Target, an SCP2 domain-containing protein from Neoptera: MSLQSDAVFQKIIDGLKDNAAKAKAINGVFLYKITKDGKVAKEWTLDCKSAKAYEGPAQGVKVDTTLTVADEDMVDIALGKLNPQAAFMKGKLKIAGNIMLTQKLAPLLKTDAKL

Starting binder, a 122-residue nanobody: DVQLVESGGGLVQPGGSLRLSCAASGRTFGIYAMGWFRQAPGKEREFIGAIYWSGDSPYYALSEKGRFTISRDNSKNTLYLQMNSLRPEDTAVYYCAARYYNKEDGSPTPYWGQGTLVTVSS

Backbone model:
Amino acid sequence: MSLQSDAVFQKIIDGLKDNAAKAKAINGVFLYKITKDGKVAKEWTLDCKSAKAYEGPAQGVKVDTTLTVADEDMVDIALGKLNPQAAFMKGKLKIAGNIMLTQKLAPLLKTDAKL
Amino acid sequence: DVQLVESGGGLVQPGGSLRLSCAASGRTFGIYAMGWFRQAPGKEREFIGAIYWSGDSPYYALSEKGRFTISRDNSKNTLYLQMNSLRPEDTAVYYCAARYYNKEDGSPTPYWGQGTLVTVSS
């Protein structure tokens, strides 16, 4: 299934290759659940411990933090149209597990994607 | 669960200052973050900034950095917004918001105050 946020995650994958040391310093594994029409449509794993990101559930590692966000909202965050702090305060971004690790993730989530 | 009451709004001239308050009452234990939003007529609710209990410093939306200061008095469960150098464009209803967080339950529905009107006009 093709989602608008696929391009965002591809940019994150590419950025992790260029910023492996910064990713490893976060020392956490993040699972994104991307929703469409209120249902999880796709999952992405950001394994910052290995500086790798891929589609699907975590493989061989324990997830520290799960983030649930709609496809359109993920794109808006990446484009700078929706402040991620505002998204959390509004309930558009849901977080389970180790919420403190998500504060370290923001520098890696910024993209220059022109969608 | 929790009640948020904003106060301190009113009519102020351009260049003036106002301090808004948001008093939290009821079940205040477990509030993870509190923040300010505003909504001008016909516009979407705009994020101003927030304080997180896990952090020491407020976070501000980029556009409001320098004129607005967010602070909290933990002993009174009160959040403040100090607004300086006010402009007509700052005219809006200002809302306080609160988020609980529980590792087991995640992030439940946000709580909102009723809002307080700030009018900046000559």
């Amino acid at each position: 299934m093709s989602l608008q946020s696929d391009a965002v995650f591809q940019k994150i994958i590419d950025g992790l290759k260029d910023n492996a040391a910064k990713a490893k310093a976060i020392n956490g594994v993040f699972l994104y659940k991307i929703t469409k029409d209120g249902k999880v449509a796709k999952e992405w794993t950001l394994d910052c411990k290995s500086a790798k990101a891929y589609e699907g559930p975590a493989q061989g590692v324990k997830v520290d933090t799960t983030l649930t966000v709609a496809d359109e909202d993920m794109v808006d965050i990446a484009l700078g149209k929706l402040n991620p702090q505002a998204a959390f305060m509004k309930g558009k971004l849901k977080i389970a597990g180790n919420i403190m690790l998500t504060q370290k993730l923001a520098p890696l989530l910024k993209t220059d994607a022109k969608l | 669960d929790v009640q948020l009451v904003e106060s301190g709004g009113g009519l102020v001239q351009p260049g003036g200052s106002l301090r808004l308050s948001c008093a939290a009452s009821g079940r205040t234990f477990g509030i993870y973050a509190m923040g300010w939003f505003r909504q001008a007529p016909g516009k979407e609710r705009e994020f101003i900034g927030a304080i997180y209990w896990s952090g020491d410093s407020p976070y501000y939306a980029l556009s409001e950095k320098g004129r607005f200061t967010i602070s909290r008095d933990n002993s009174k469960n009160t959040l403040y917004l100090q607004m300086n150098s006010l402009r007509p464009e700052d005219t809006a209803v200002y809302y306080c918001a609160a988020r609980y967080y529980n590792k087991e339950d995640g992030s439940p529905t946000p709580y909102w105050g009723q809002g307080t009107l700030v009018t900046v006009s000559s």

The site was a mostly helical patch of the target, with the hydrophobic F88, M89, I99 and M100 set among the polar N83, Q85, K90 and Q103. In the starting complex, the binder's framework residues F37 and F47 together covered target N83, Q85, A86, M89 and K90. Binder Y32, Y52 and R99, from the three CDR loops, converged on target F88.

All the structures and binding effects described here were computed, and none was measured. Numbering runs sequentially along each chain and follows no antibody scheme. Each variant was made from the best design so far, the incumbent, and compared with it.

## Variant 1: position 99

Per the model, R to K at position 99 probably lowered affinity for the target sharply. In CDR3, R99 had lain against target F88 and M89 and hydrogen-bonded to the F88 backbone. Lysine keeps the charge but is shorter and lacks the flat guanidinium group. The variant could not be placed reliably on the target, so the cause remained unclear, and the starting design stayed.

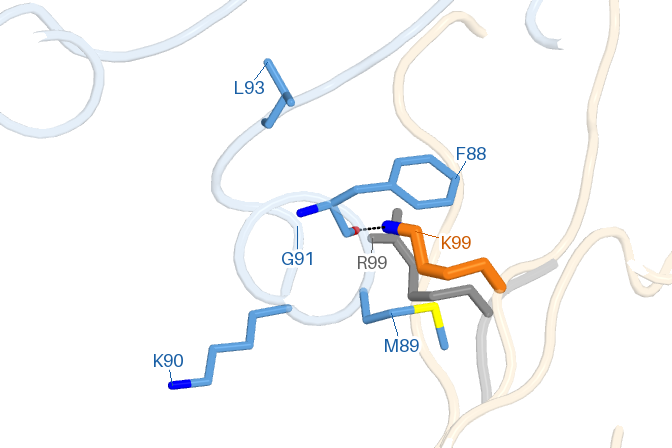
R to K at position 99 near target F88, M89 and K90, with the old side chain gray, the new one orange and target residues blue. Throughout, dashed lines are the polar contacts of just the one model drawn; some don't hold up in repeat predictions, and the text doesn't count them.

## Variant 2: position 56

Following D to P at position 56, the target was predicted to be bound about as well as by the incumbent. Neither residue at this CDR2 position made lasting contact with the target, which may explain why losing a charge and restricting the backbone mattered little. The mutation was not kept.

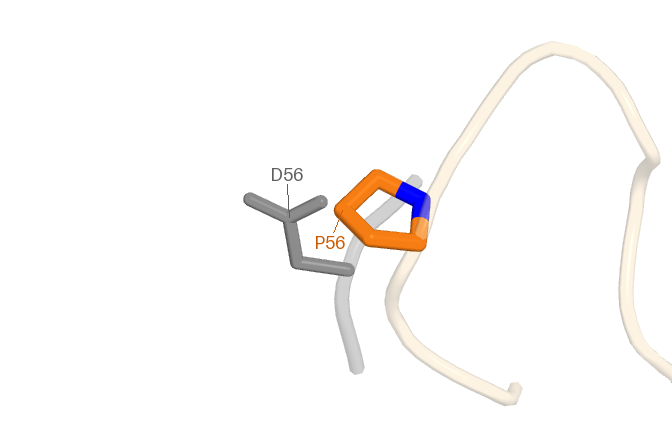
D to P at position 56, with no target residue near enough to draw.

## Variant 3: position 99

Following R to F at position 99, computed affinity fell far below the incumbent's. A phenyl ring might seem a good partner for target F88 and M89, but it cannot donate arginine's hydrogen bond, and its rigid bulk may not have fitted. No dependable complex emerged to show this, and R99 stayed.

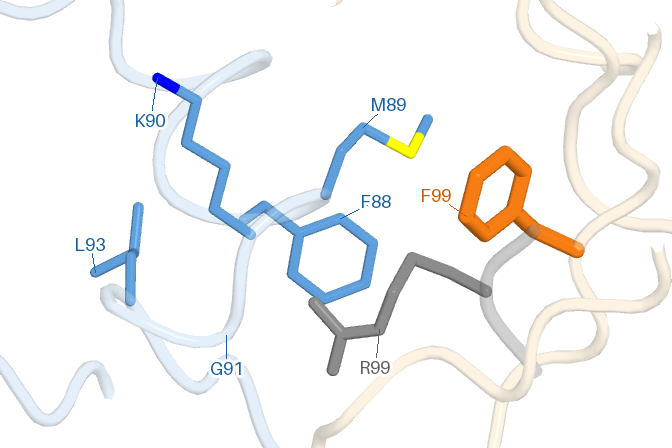
R to F at position 99, beside target F88, M89 and G91.

## Variant 4: positions 52, 54 and 55

The variant with Y to F at position 52, S to G at position 54 and G to I at position 55 was expected to bind more avidly than the incumbent. Within CDR2, F52 kept the tyrosine's contacts with target Q85 and F88 and also reached M89. G54 gave up the serine's hydrogen bond to target Q103 and only grazed M100, while I55 leaned on Q103, where glycine had made no steady contact. Binder F47 also gained target M89.

Fuller hydrophobic packing plausibly outweighed the lost bond, though no single mutation could be credited. All three were carried forward.

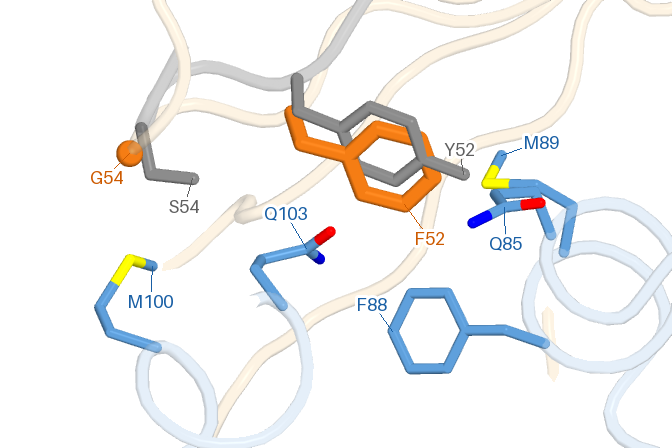
Y to F at position 52 and S to G at position 54, with target Q85, F88, M89, M100 and Q103.

## Variant 5: position 99

In the new incumbent, R to K at position 99 probably lowered affinity, according to the model. K99 reproduced arginine's contacts with target F88 and M89, including the bond to the F88 backbone. The losses lay further along CDR3, where S107 no longer hydrogen-bonded to target I95 and P110 left target G91. The swap seemed to disturb the rest of the loop, and it was dropped.

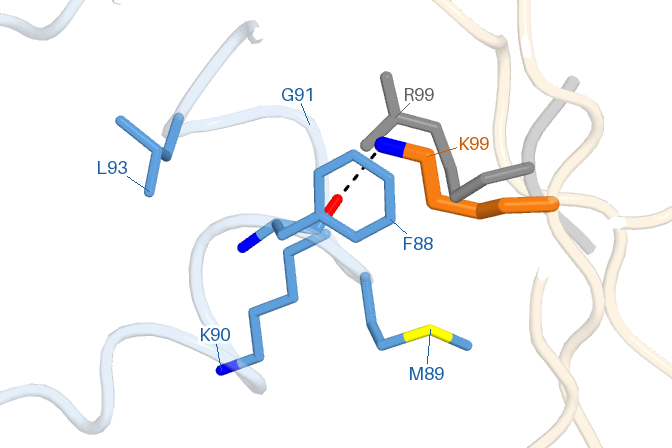
R to K at position 99, with target F88, M89, K90 and G91.

## Variant 6: positions 52, 103 and 110

After F to Q at position 52, K to I at position 103 and P to L at position 110, the target was predicted to be bound far worse than by the incumbent. Binder F52 had rested on target Q85, F88 and M89, K103 had brushed target A96 and G97, and P110 had sat against target K90 and G91. Losing the aromatic ring or the proline's rigidity could have hurt, but with simultaneous changes and no trustworthy pose, the effects were inseparable. None was kept.

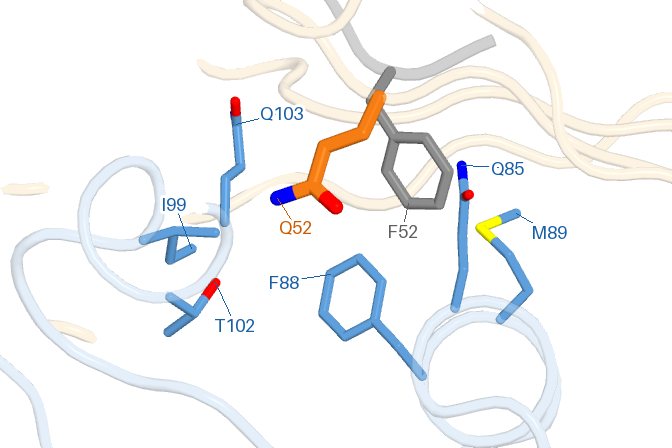
F to Q at position 52, with target Q85, F88 and M89.

## Variant 7: position 99

With R to F at position 99, modelled affinity decreased steeply relative to the incumbent. Again the binder found no convincing placement. The altered CDR2 evidently did not make up for replacing a flexible hydrogen-bond donor with a ring beside target F88, and the incumbent stood.

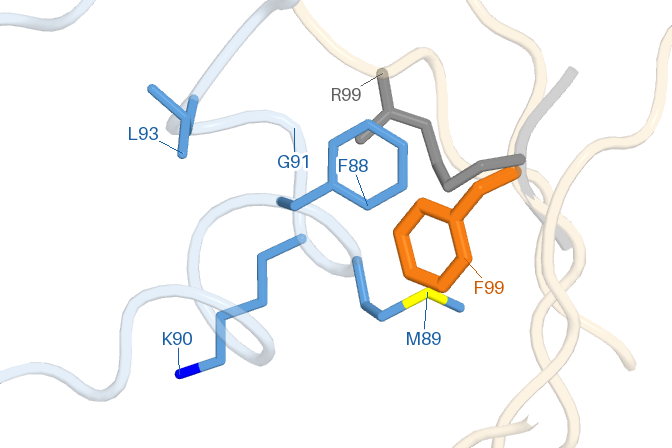
R to F at position 99 near target F88 and M89, with the variant laid onto the earlier design's pose.

## Variant 8: position 107

The variant with S to W at position 107 was predicted to bind less avidly than the incumbent. This CDR3 serine had touched target F88 and hydrogen-bonded to the backbone of I95, on a target strand, through both its own backbone and its hydroxyl. Tryptophan contacted only target K94, presumably being too bulky to let the backbones approach. S107 was retained.

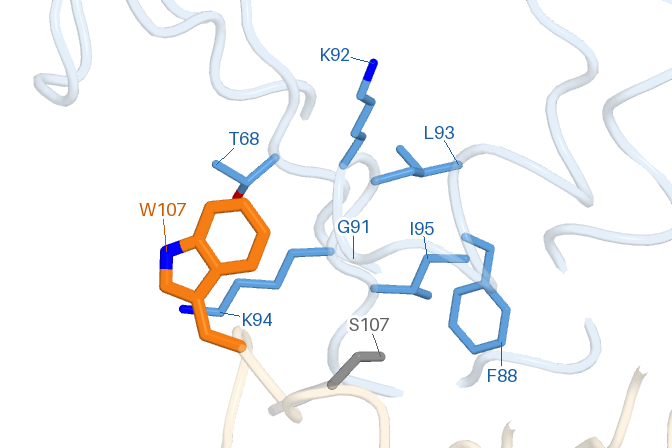
S to W at position 107, with target F88, K94 and I95.

## Variant 9: position 108

The model suggested that P to V at position 108 boosted affinity. The CDR3 proline had made no steady contact, whereas valine settled against target F88, and the pose shifted. Binder F47 gained target K90, Y59 gained target A86, and the R99 hydrogen bond moved from the backbone of target F88 to that of M89. Binder A33, F37 and F47 lost target M89, K90 and Q85, respectively.

The benefit may have come from the added hydrophobic contact, a less constrained backbone, or both. This variant became the incumbent.

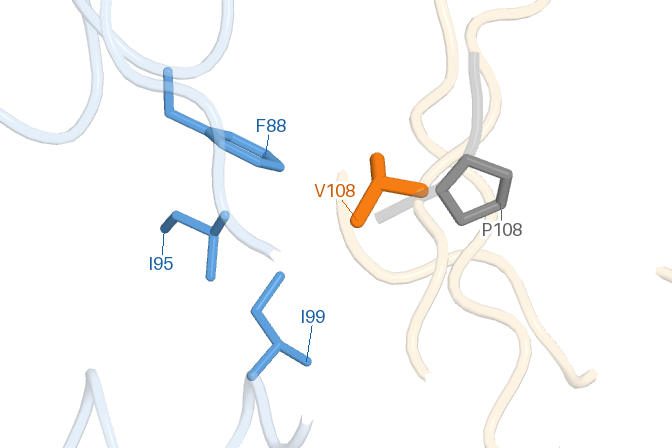
P to V at position 108 near target F88, I95 and I99, with the old binder laid onto the new pose.

## Variant 10: position 103

Following K to A at position 103, the target was expected to be held about as well as by the incumbent. In this pose neither residue at this CDR3 position engaged the target, so the long charged side chain appeared dispensable. Binder W53 picked up target M100 and Y59 picked up target Q85, without a clear benefit. K103 stayed.

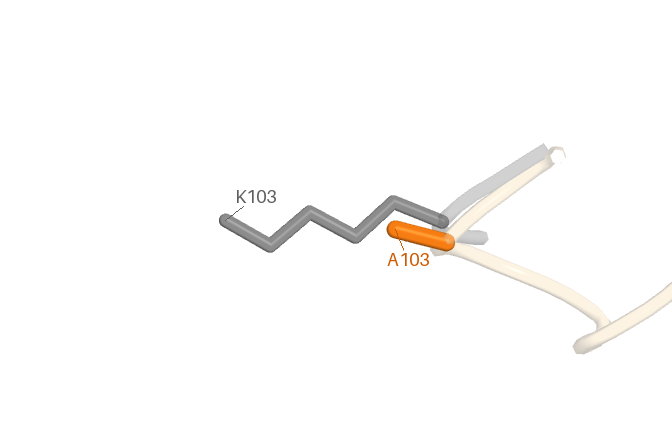
K to A at position 103, with no target residue close enough to show.

## Variant 11: position 99

Following R to G at position 99, predicted affinity decreased from the incumbent's level. Glycine merely skimmed target M89, giving up arginine's packing and hydrogen bond. The pose shifted, bringing binder F47 onto target N83 and Q85 and away from M89 and K90. Binder Y59 gained a hydrogen bond to target N83, while Y32 lost its bond to target Q103. A long side chain at 99 apparently helped seat the binder, and glycine was not adopted.

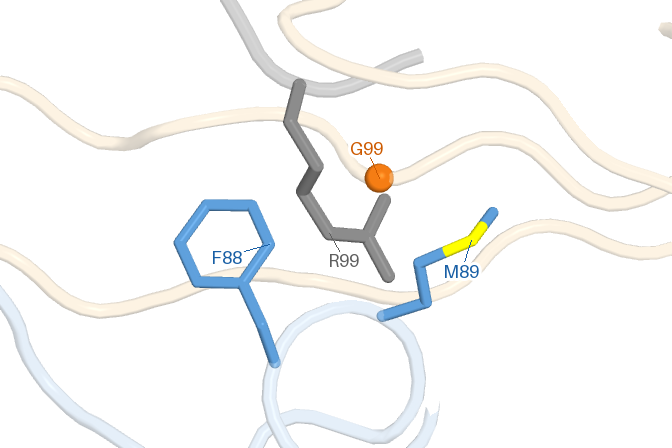
R to G at position 99, with target F88 and M89.

## Variant 12: position 35

The variant with G to V at position 35 was computed to bind far less avidly than the incumbent. G35, in CDR1, had only just reached target M89, and the variant gave no reliable complex. The space above the glycine was probably needed for that methionine or for the binder's own side chains. G35 remained.

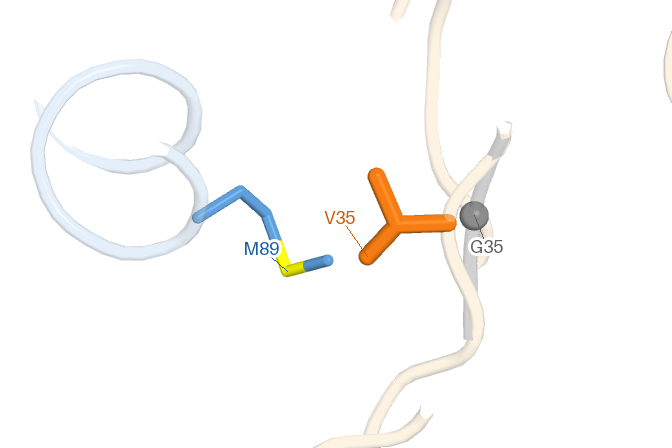
G to V at position 35 beside target M89, with the variant laid onto the earlier design's pose.

## Variant 13: position 32

Per the model, Y to D at position 32 probably weakened binding. This CDR1 tyrosine had spanned target F88, I99, M100 and Q103 and hydrogen-bonded to Q103. Aspartate held none of them, likely being too short and too polar for this greasy patch. As the pose shifted, binder A33 gained target M89 while F37 and F47 lost it, and F37 moved to target A86 and K90. The mutation was discarded.

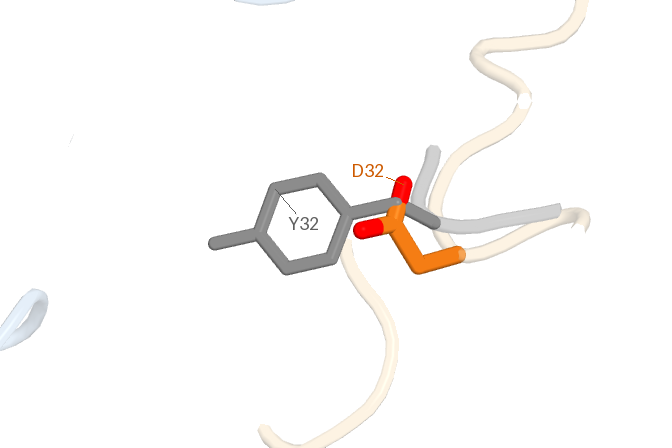
Y to D at position 32, with the old binder laid onto the new pose and no target residue near enough to draw.

## Variant 14: position 97

After A to W at position 97, the target was predicted to be bound much more weakly than by the incumbent. Binder A97, at the base of CDR3, had lightly touched target M89. The variant had no credible pose, but crowding by the large indole seemed a likely cause, echoing position 35. Alanine stayed.

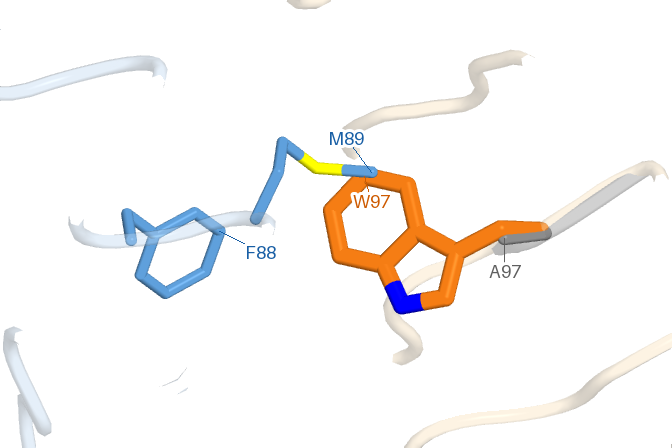
A to W at position 97 near target F88 and M89, with the variant laid onto the earlier design's pose.

## Variant 15: position 32

With Y to S at position 32, computed affinity dropped far below the incumbent's. Serine retains a hydroxyl but lacks the ring that had covered target F88, I99 and M100 and carried that hydroxyl out to Q103. Together with the aspartate result, this suggested that the ring mattered. The variant could not be positioned with confidence, leaving its larger loss unexplained, and Y32 was kept.

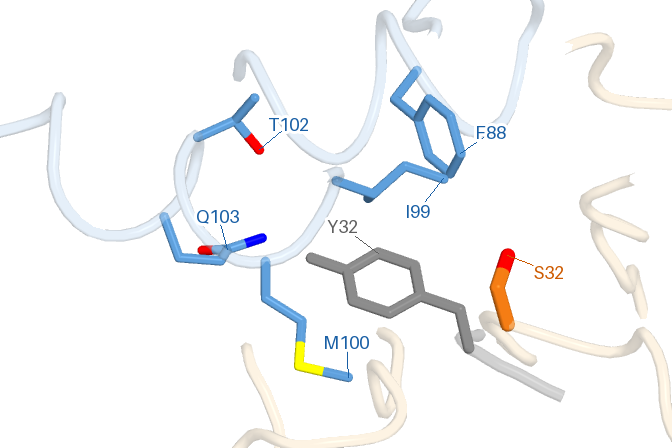
Y to S at position 32, with target F88, I99, M100 and Q103.

## Variant 16: position 52

The variant with F to I at position 52 was expected to bind much less avidly than the incumbent. F52 had lain across target Q85, F88 and M89, and with isoleucine no well-defined complex was obtained. Hydrophobicity alone seemed insufficient, as a branched side chain lacks the ring's reach and flat face. F52 stayed.

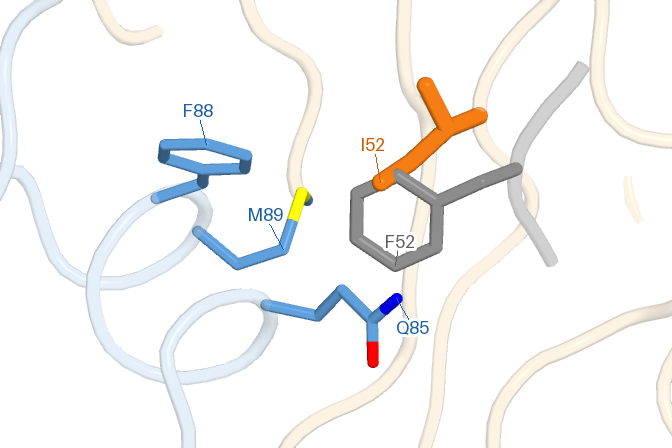
F to I at position 52, with target Q85, F88 and M89.

## Variant 17: position 99

According to the model, R to K at position 99 probably raised affinity over the incumbent. Lysine stayed against target F88 and M89 but hydrogen-bonded to the backbone of F88, whereas arginine in this pose had bonded to that of M89. Binder W53 also gained target M100.

The same mutation had lost ground in variant 5, whose sequence differed only in having proline at 108. The pose that came with V108 may therefore have suited the shorter side chain. K99 was carried forward.

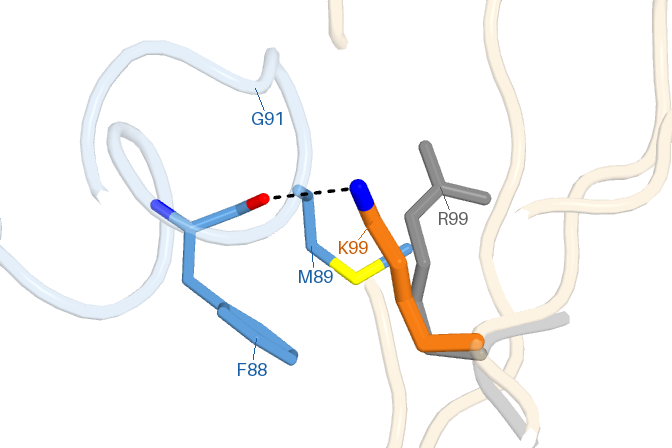
R to K at position 99, with target F88, M89 and G91.

## Variant 18: position 53

Following W to R at position 53, the target was predicted to be bound about as well as by the incumbent. Arginine lost the CDR2 tryptophan's contact with target M100 but kept the hydrogen bond to target Q103, made through the binder's backbone. The indole apparently added little, and the incumbent was unchanged.

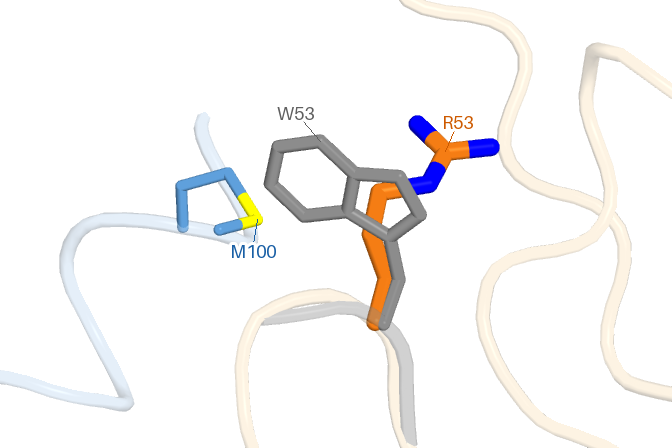
W to R at position 53, beside target M100.

## The resulting design

Variant 17 was the best overall, with predicted binding far better than the start. It carried Y to F at position 52, S to G at position 54, G to I at position 55, R to K at position 99 and P to V at position 108.

Final sequence: DVQLVESGGGLVQPGGSLRLSCAASGRTFGIYAMGWFRQAPGKEREFIGAIFWGIDSPYYALSEKGRFTISRDNSKNTLYLQMNSLRPEDTAVYYCAAKYYNKEDGSVTPYWGQGTLVTVSS

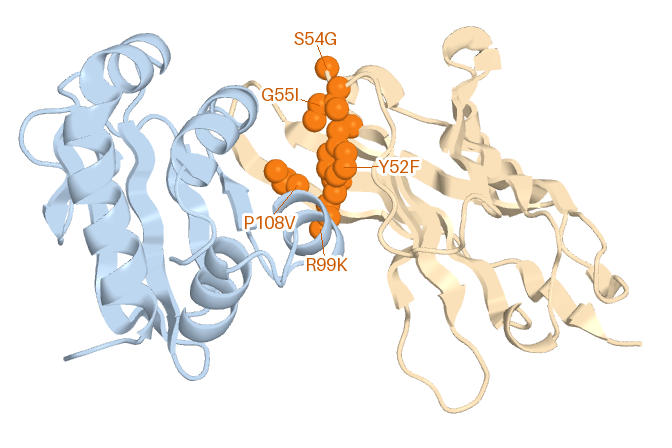
The whole final complex, with the target pale blue, the binder pale orange and side chains that differ from the start as orange spheres.

## What the target wanted

The predictions favored a binder that enclosed target F88 and M89. Aromatic rings at binder positions 32 and 52 and a valine at 108 met F88, while F37, F47, A50 and F52 surrounded M89. Position 99 did best with a long, flexible, positively charged side chain that lay along both residues and bonded to the target backbone, with lysine preferred over arginine only once V108 was present. Around this core, binder Y32 and the W53 backbone hydrogen-bonded to target Q103, and binder Y101 and G106 to the backbone of target G97.

The predictions disfavored added bulk at binder positions 35, 97 and 107, small polar residues at 32, isoleucine at 52, and phenylalanine or glycine at 99. The substitutions tried at 53, 56 and, on its own, 103 made little predicted difference, so those positions looked the most open to change.